Mutations in a minibinder directed at a ribonuclease P protein

The target was the ribonuclease P protein component of Candidatus Uhrbacteria bacterium.

Target sequence: MVPKENRLRKREDFDRIWKQGRSRHGKLLGLRFAPNQDKVGRCGIMVGLKVSKRATRRNHLRRRIREALRREFLPILGAFDVIIMAHPQSAGASYVDIKKELAFLFGKAGLFKKSS

Starting binder sequence: DLYPNYKKAYKLVKKAAKKYGGNLDDDDLDDVEDKLEEVLGDDFYVAISYDDDGNPTFVAYSEDGKRLYFNLKNAKLEFFEQ

Here is the predicted structure of the unmutated complex.
């Protein structure tokens, strides 16, 4: 479960990112993102019907993404709002595959906290 | 007619709002999200969101610029094209 303070919450924030955000794409996942003013990273997840027509499969994928974010990335994410979008190729992806893809995309997009 | 899937989505949200009365856990929200995805079809991406009072809502986006918003507190649907 993603912590409450790290959840992308308001429709206005989703709209801003969807309309004006920058994008990065990998094989399994895509990101749309924009800076925020709240000093923490916030994430939302979108897994569409093209990934699987089976709700249990989509839910399993959403839960794996949430767990990877919670364990590995949210503690080190800079002040960005991020929508994570699953590509159809992610349907059979393992937790390790998801983690590697997120690390690559967040790194490529420059979203990690900067060291001082 | 562009409305048939949106009418089904509206009915779904209205039914969920009545059933849960704002007492949805994360599994309940995922269930409603899944049903919205199925009703709206392949062209939409759906996510769980919240209003300023903390009530659950859903946002849905298509690549061709359609946007839908669903509020479970008042069973309201909003639709925008661009």
């Amino acid at each position: 479960m993603v912590p409450k303070e790290n959840r992308l919450r308001k429709r206005e924030d989703f709209d801003r990112i969807w309309k004006q955000g920058r994008s990065r794409h990998g094989k399994l996942l895509g990101l749309r993102f924009a800076p925020n003013q709240d000093k923490v990273g916030r994430c939302g997840i979108m897994v569409g019907l093209k990934v699987s027509k089976r709700a249990t499969r989509r839910n399993h994928l959403r839960r794996r993404i949430r767990e990877a974010l919670r364990r590995e990335f949210l503690p080190i994410l800079g002040a960005f709002d991020v929508i994570i979008m699953a590509h159809p190729q992610s349907a059979g992806a393992s937790y390790v595959d998801i983690k590697k893809e997120l690390a690559f995309l967040f790194g490529k997009a420059g979203l990690f906290k900067k060291s001082s | 007619d562009l409305y048939p899937n949106y009418k089904k989505a509206y009915k779904l949200v209205k039914k969920a709002a009545k059933k849960y009365g704002g007492n949805l856990d994360d599994d309940d929200l995922d269930d409603v999200e899944d049903k919205l995805e199925e009703v709206l079809g392949d062209d939409f991406y759906v996510a769980i969101s919240y209003d300023d009072d903390g009530n659950p809502t859903f946002v849905a986006y298509s690549e061709d610029g359609k946007r839908l918003y669903f509020n479970l507190k008042n069973a309201k649907l909003e639709f925008f094209e661009q």

All structures and binding outcomes described here were computed predictions, not measurements.

Trial 1. With V59A+Y61K in place, the target was predicted to be engaged less well than by the starting design, which remained the reference. On the binder's second strand, Y61 had packed against target F14, D15, W18 and M46 and hydrogen-bonded to D15, whereas lysine reached only W18. Alanine at position 59 kept target F14 but lost R11. Either loss could have contributed.

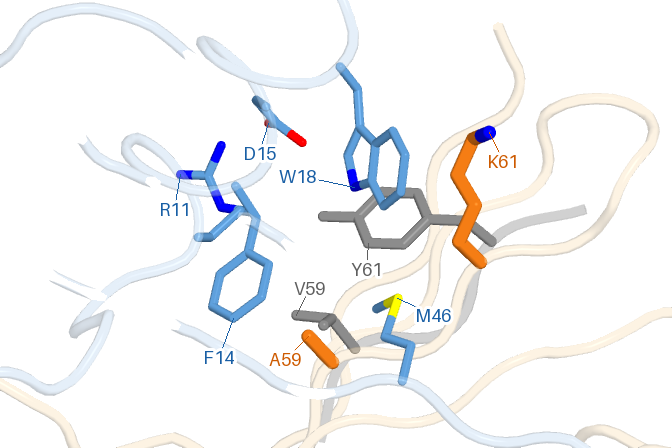
V59A+Y61K near target R11, F14, D15, W18 and M46, with old side chains gray, new ones orange and target residues blue. Dashes in these pictures mark polar contacts in a single prediction; the description keeps to bonds found in a majority of the models.

Trial 2. Under Y61F, the predicted affinity moved sharply downward. Phenylalanine preserved the packing against target F14, W18 and M46 but, lacking a hydroxyl, gave up the hydrogen bonds to the side chain and backbone of D15. Elsewhere, binder D34 lost its salt bridge to target R58. An aromatic ring alone appeared insufficient at position 61.

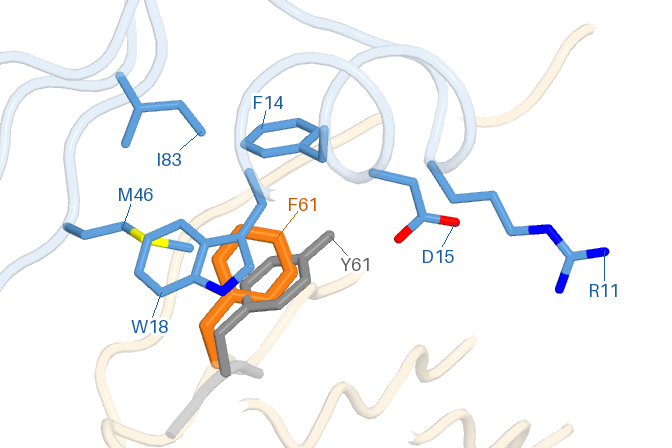
Y61F beside target F14, D15, W18 and M46.

Trial 3. Introducing G54D into the binder increased its predicted affinity. The second-strand glycine had only grazed target R9, while aspartate formed salt bridges with target K4 and R9. Binder Y50 also gained a hydrogen bond to target R7. The added carboxylate probably complemented this basic stretch near the target's N-terminus, and the mutant became the reference.

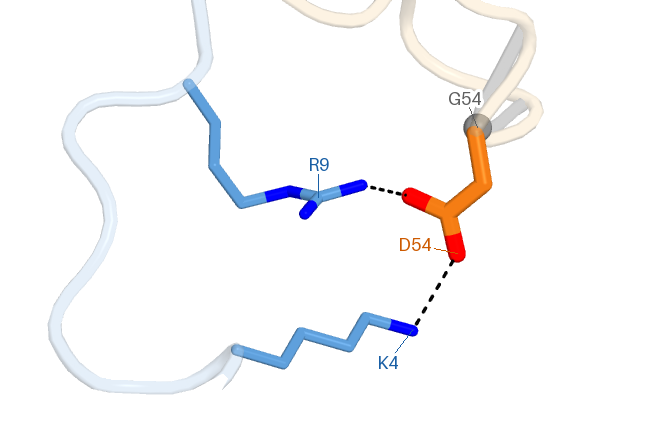
G54D with target K4 and R9.

Trial 4. With Y61R in place, modelled engagement was far poorer than for the reference. Arginine lay against target W18 but lost F14, D15 and M46 and, despite its positive charge, formed no salt bridge with D15. Binder V46 gained a backbone hydrogen bond to target V47, while binder Y50 lost its bond to target R7 and its packing against R9.

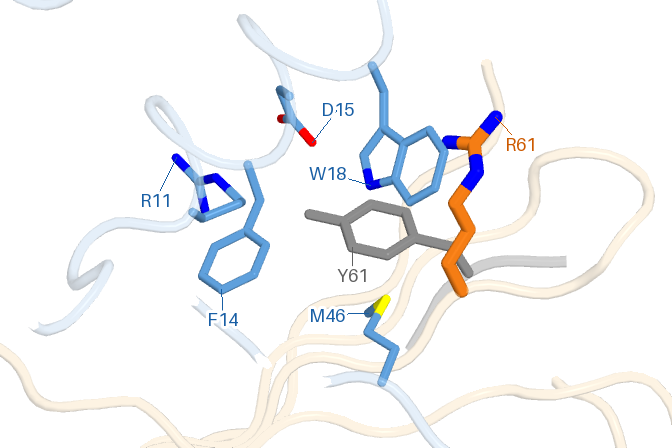
Y61R among target F14, D15, W18 and M46.

Trial 5. Under D30H+E38R, the computed affinity moved downward. In the binder's second helix, D30 had formed salt bridges with target R63 and R66, but histidine found no lasting partner. Arginine at position 38 hydrogen-bonded to the backbone of target K53, yet put a positive charge beside R58, the glutamate's former partner. Both mutations removed acids facing an arginine-rich helix, a plausible cause of the decline.

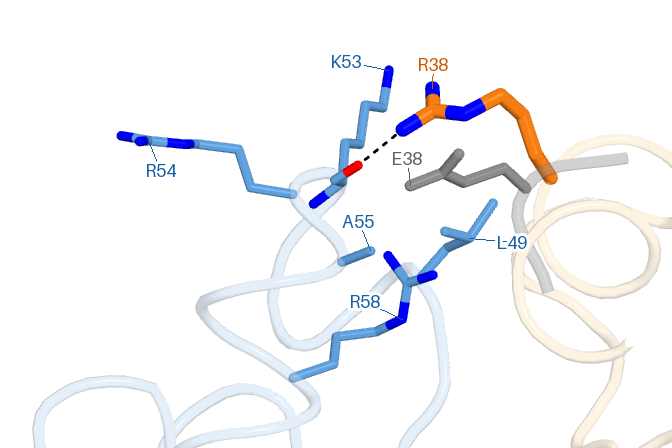
E38R near target K53, A55 and R58.

Trial 6. Introducing D34S+E38D raised the expected affinity. In the second helix, serine 34 kept the packing against target A55 and the backbone hydrogen bond to R58, and exchanged a salt bridge with R62 for hydrogen bonds to N59 and R62. The shorter acid at position 38 still paired with target R58, although binder D30 lost its bridge to target R63. The small hydroxyl side chain may have fitted this polar surface better, but neither mutation was tested alone. Both joined G54D in the reference.

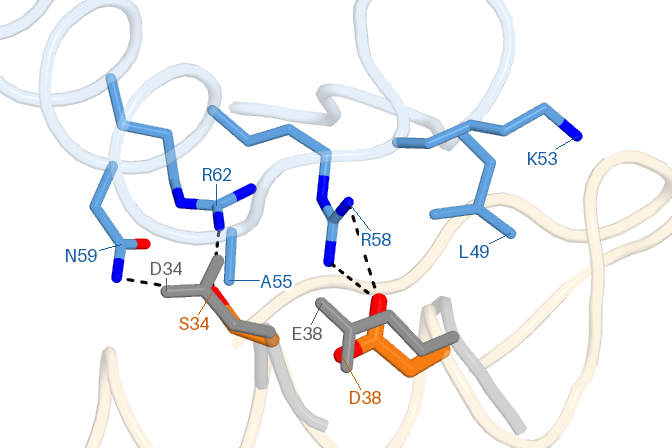
D34S+E38D facing target A55, R58, N59 and R62.

Trial 7. With Y61R placed in the updated reference, the target was predicted to be bound less well. Arginine again retained only target W18. Binder Y69, on the third strand, also lost its packing and hydrogen bond with target D15, suggesting that the disturbance spread beyond the mutated residue. New packing of binder F80 against target R11 evidently did not compensate.

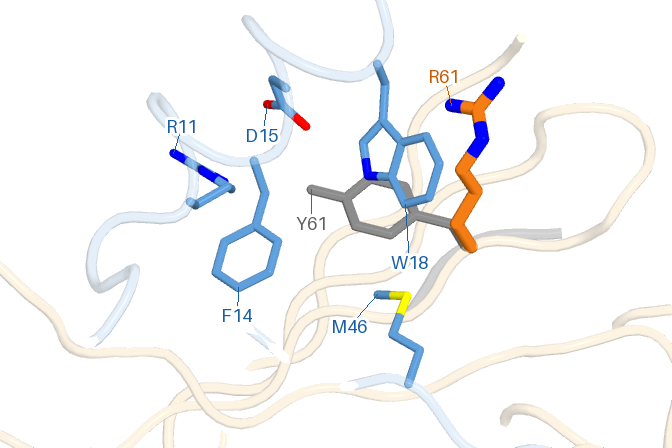
Y61R with target R11, F14, D15, W18 and M46.

Trial 8. Under E33T+S49M, the modelled affinity fell. Threonine in the second helix still touched target R62 but could not keep the glutamate's salt bridge. On the first strand, S49 had contacted only target F14, while methionine also reached R9 and R11. Binder D52 lost its salt bridge to target K10. The added packing apparently did not offset the lost charge pairs, although the mutations' effects were not separated.

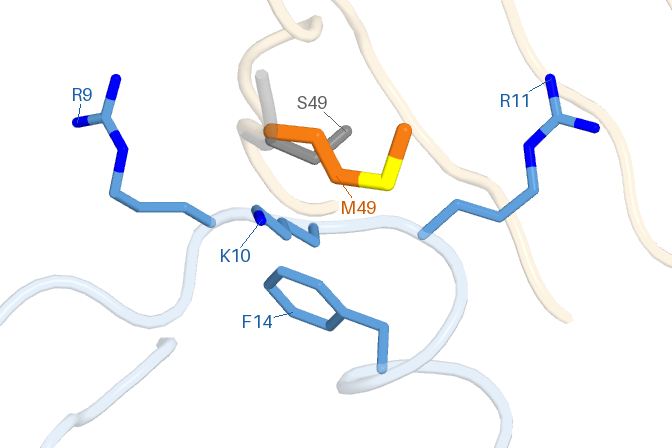
S49M beside target R9, K10, R11 and F14.

Trial 9. Introducing A47T+S49M into the first strand greatly decreased the predicted affinity. Threonine kept alanine's packing against target F14 and M46 and added a hydrogen bond to the I45 backbone. Methionine lay against target L8, K10 and R11 instead of F14, and the backbone hydrogen bond of binder Y50 shifted from target R9 to L8. The larger side chains may together have displaced the strand.

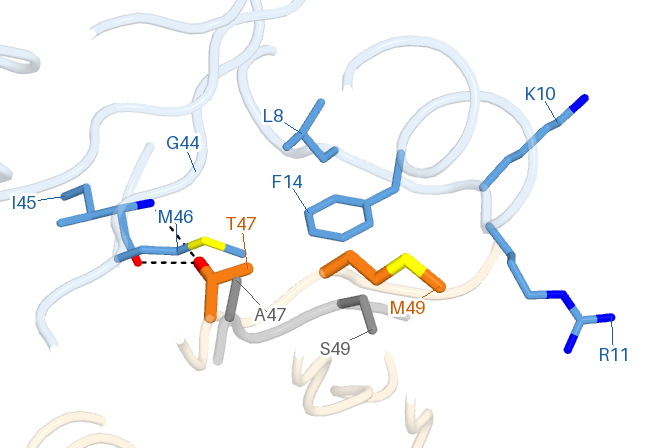
A47T+S49M with target L8, K10, R11, F14, I45 and M46.

Trial 10. With Y45W+S49Y in place, computed engagement was much worse than for the reference. On the first strand, tryptophan 45 added target W18 and V47 to the existing M46 and M85 contacts, while tyrosine 49 added R9, K10 and R11 to F14. However, binder Y50 lost its hydrogen bond to target R7 and its backbone pairing with R9. Extra bulk again seemed to compromise the strand's seating.

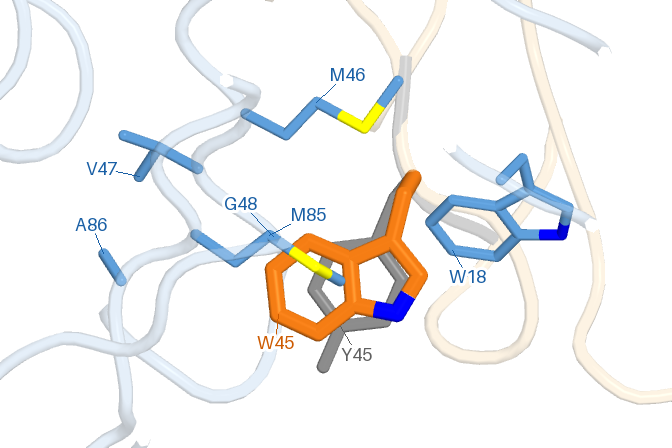
Y45W among target W18, M46, V47 and M85.

Trial 11. Under D42E+Y61R, the expected affinity declined. Glutamate at loop position 42 packed against target L49 and K50 just as aspartate had. Arginine 61 kept only target W18, and binder Y69 again lost hold of target D15. The resemblance to trial 7 suggested that Y61R was enough to account for the result.

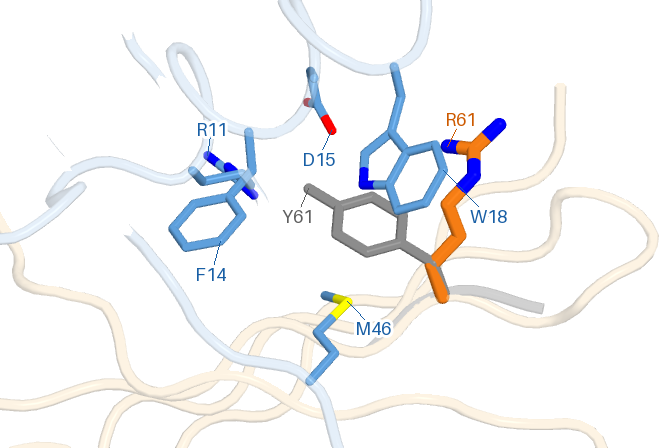
Y61R near target F14, D15, W18 and M46.

Trial 12. Introducing Y45N+Y61R lowered the modelled affinity severely. Arginine 61 showed the same losses as before, and asparagine 45 touched target M46 but no longer M85. Because the decline exceeded that for Y61R alone on this reference, the ring of binder Y45 probably provided useful cover for these nonpolar methionines.

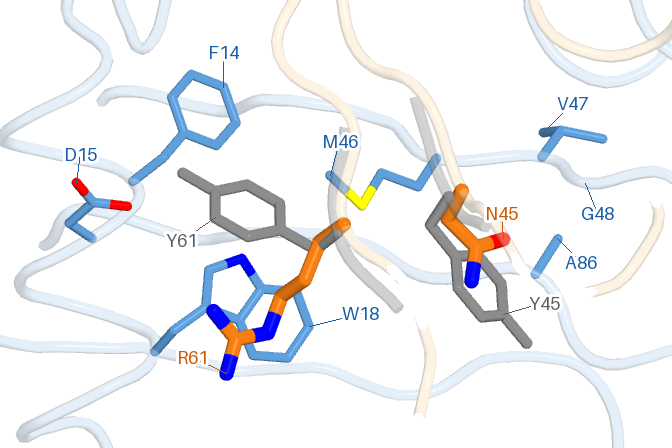
Y45N+Y61R with target F14, D15, W18 and M46.

Trial 13. With D42E alone in place, the target was predicted to be engaged about as well as by the reference. The longer acid stayed against target K50 but left L49. This loop position appeared to tolerate a small change that preserved charge, and the mutation was not carried forward.

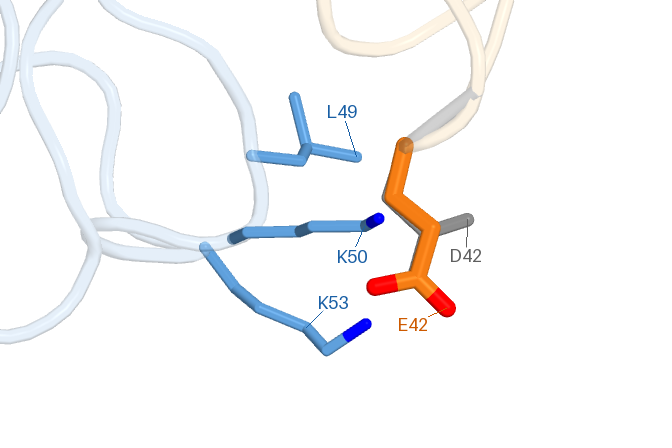
D42E beside target L49, K50 and K53.

Trial 14. Under A47T alone, the computed affinity moved downward. Packing against target F14 and M46 persisted, and a hydrogen bond to the I45 backbone was added, so the contacts did not explain the decline. A branched, partly polar side chain may have fitted this hydrophobic spot less well than alanine's methyl group.

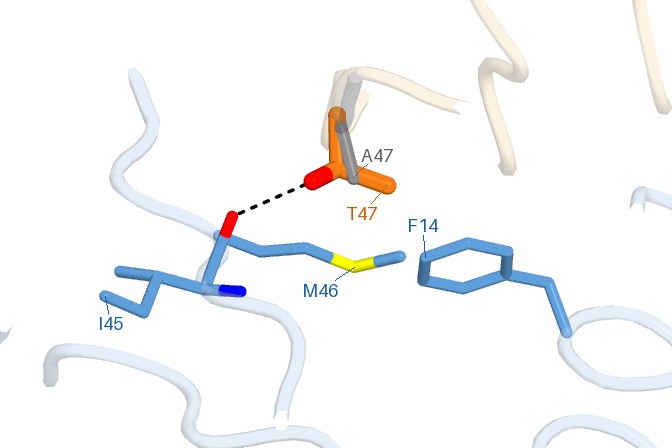
A47T with target F14, I45 and M46.

Trial 15. Introducing Y61K alone greatly reduced the predicted affinity. Lysine retained only target W18, and both position 61 and binder Y69 lost their hydrogen bonds to target D15. As with arginine, a flexible cation seemed unable to replace a ring that covered nonpolar residues while presenting a hydroxyl to the aspartate.

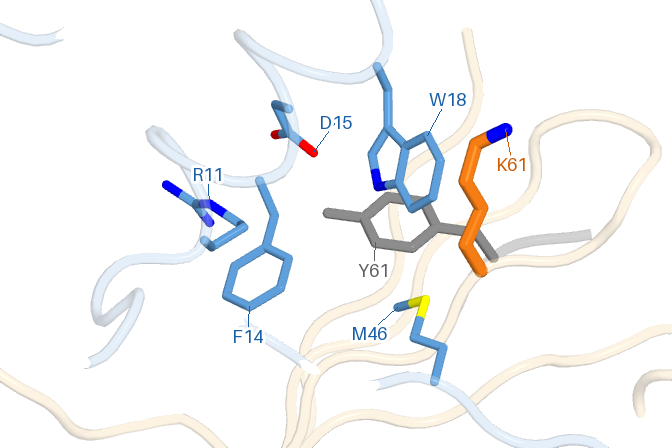
Y61K among target F14, D15, W18 and M46.

Trial 16. With E33T+D52E in place, modelled engagement roughly matched that of the reference, which was retained. Threonine 33 lost the salt bridge to target R62 and scarcely reached that residue, while glutamate at loop position 52 lost the bridge to target K10. Binder E37 and R67 gained packing against target R58 and K19, respectively. The lost bridges were perhaps dispensable or compensated, which pointed to S49M as the likelier liability in trial 8.

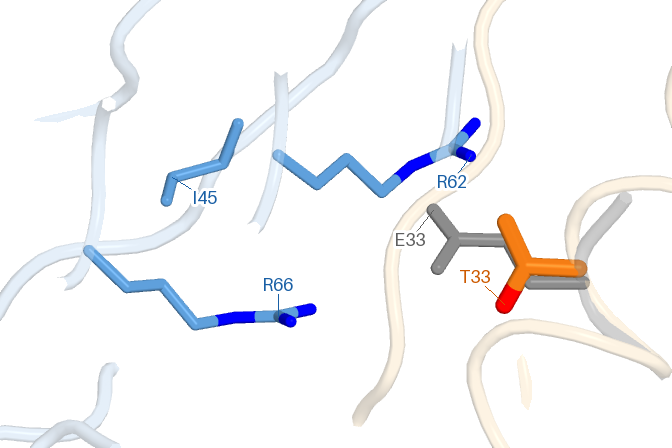
E33T near target I45, R62 and R66.

The best design overall carried G54D+D34S+E38D. It was predicted to bind far better than the starting design, and its interface was modelled with confidence.

Final binder sequence: DLYPNYKKAYKLVKKAAKKYGGNLDDDDLDDVESKLEDVLGDDFYVAISYDDDDNPTFVAYSEDGKRLYFNLKNAKLEFFEQ

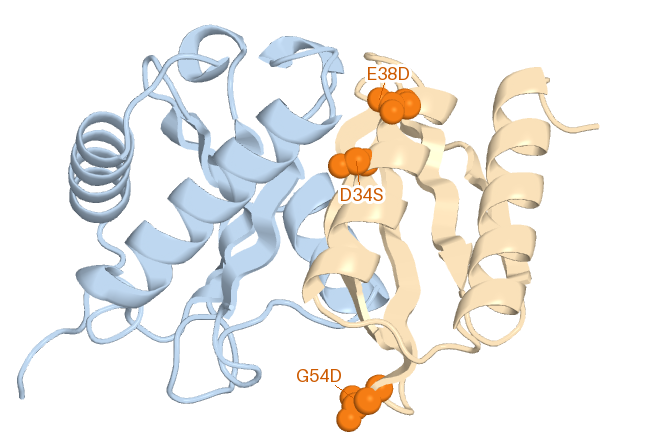
The whole final complex, with the target pale blue, the binder pale orange and the side chains of G54D, D34S and E38D as orange spheres.

The predictions favored, most clearly, tyrosine at binder position 61, with its ring against target F14, W18 and M46 and its hydroxyl available to D15. Binder R67 and Y69 engaged the same aspartate. Phenylalanine, lysine and arginine at position 61 all fared worse. On the first strand, the preferred arrangement was Y45 over target M46 and M85, small residues at binder positions 47 and 49 beside target F14, and backbone pairing between binder Y50 and target R9. Designs with larger side chains along this strand made new contacts yet were predicted to bind less well.

Around this core, the predictions favored acidic and small polar groups facing the target's basic residues: binder D54 toward target R9, binder D30 toward target R66, and binder E37 and D38 toward target R58, together with binder S34 hydrogen-bonding to target N59 and R62. They tolerated glutamate at binder position 42, and threonine at 33 combined with glutamate at 52. They disfavored exchanging the acids at 30 and 38 together for histidine and arginine, crowding the first strand, and giving up the tyrosine at 61.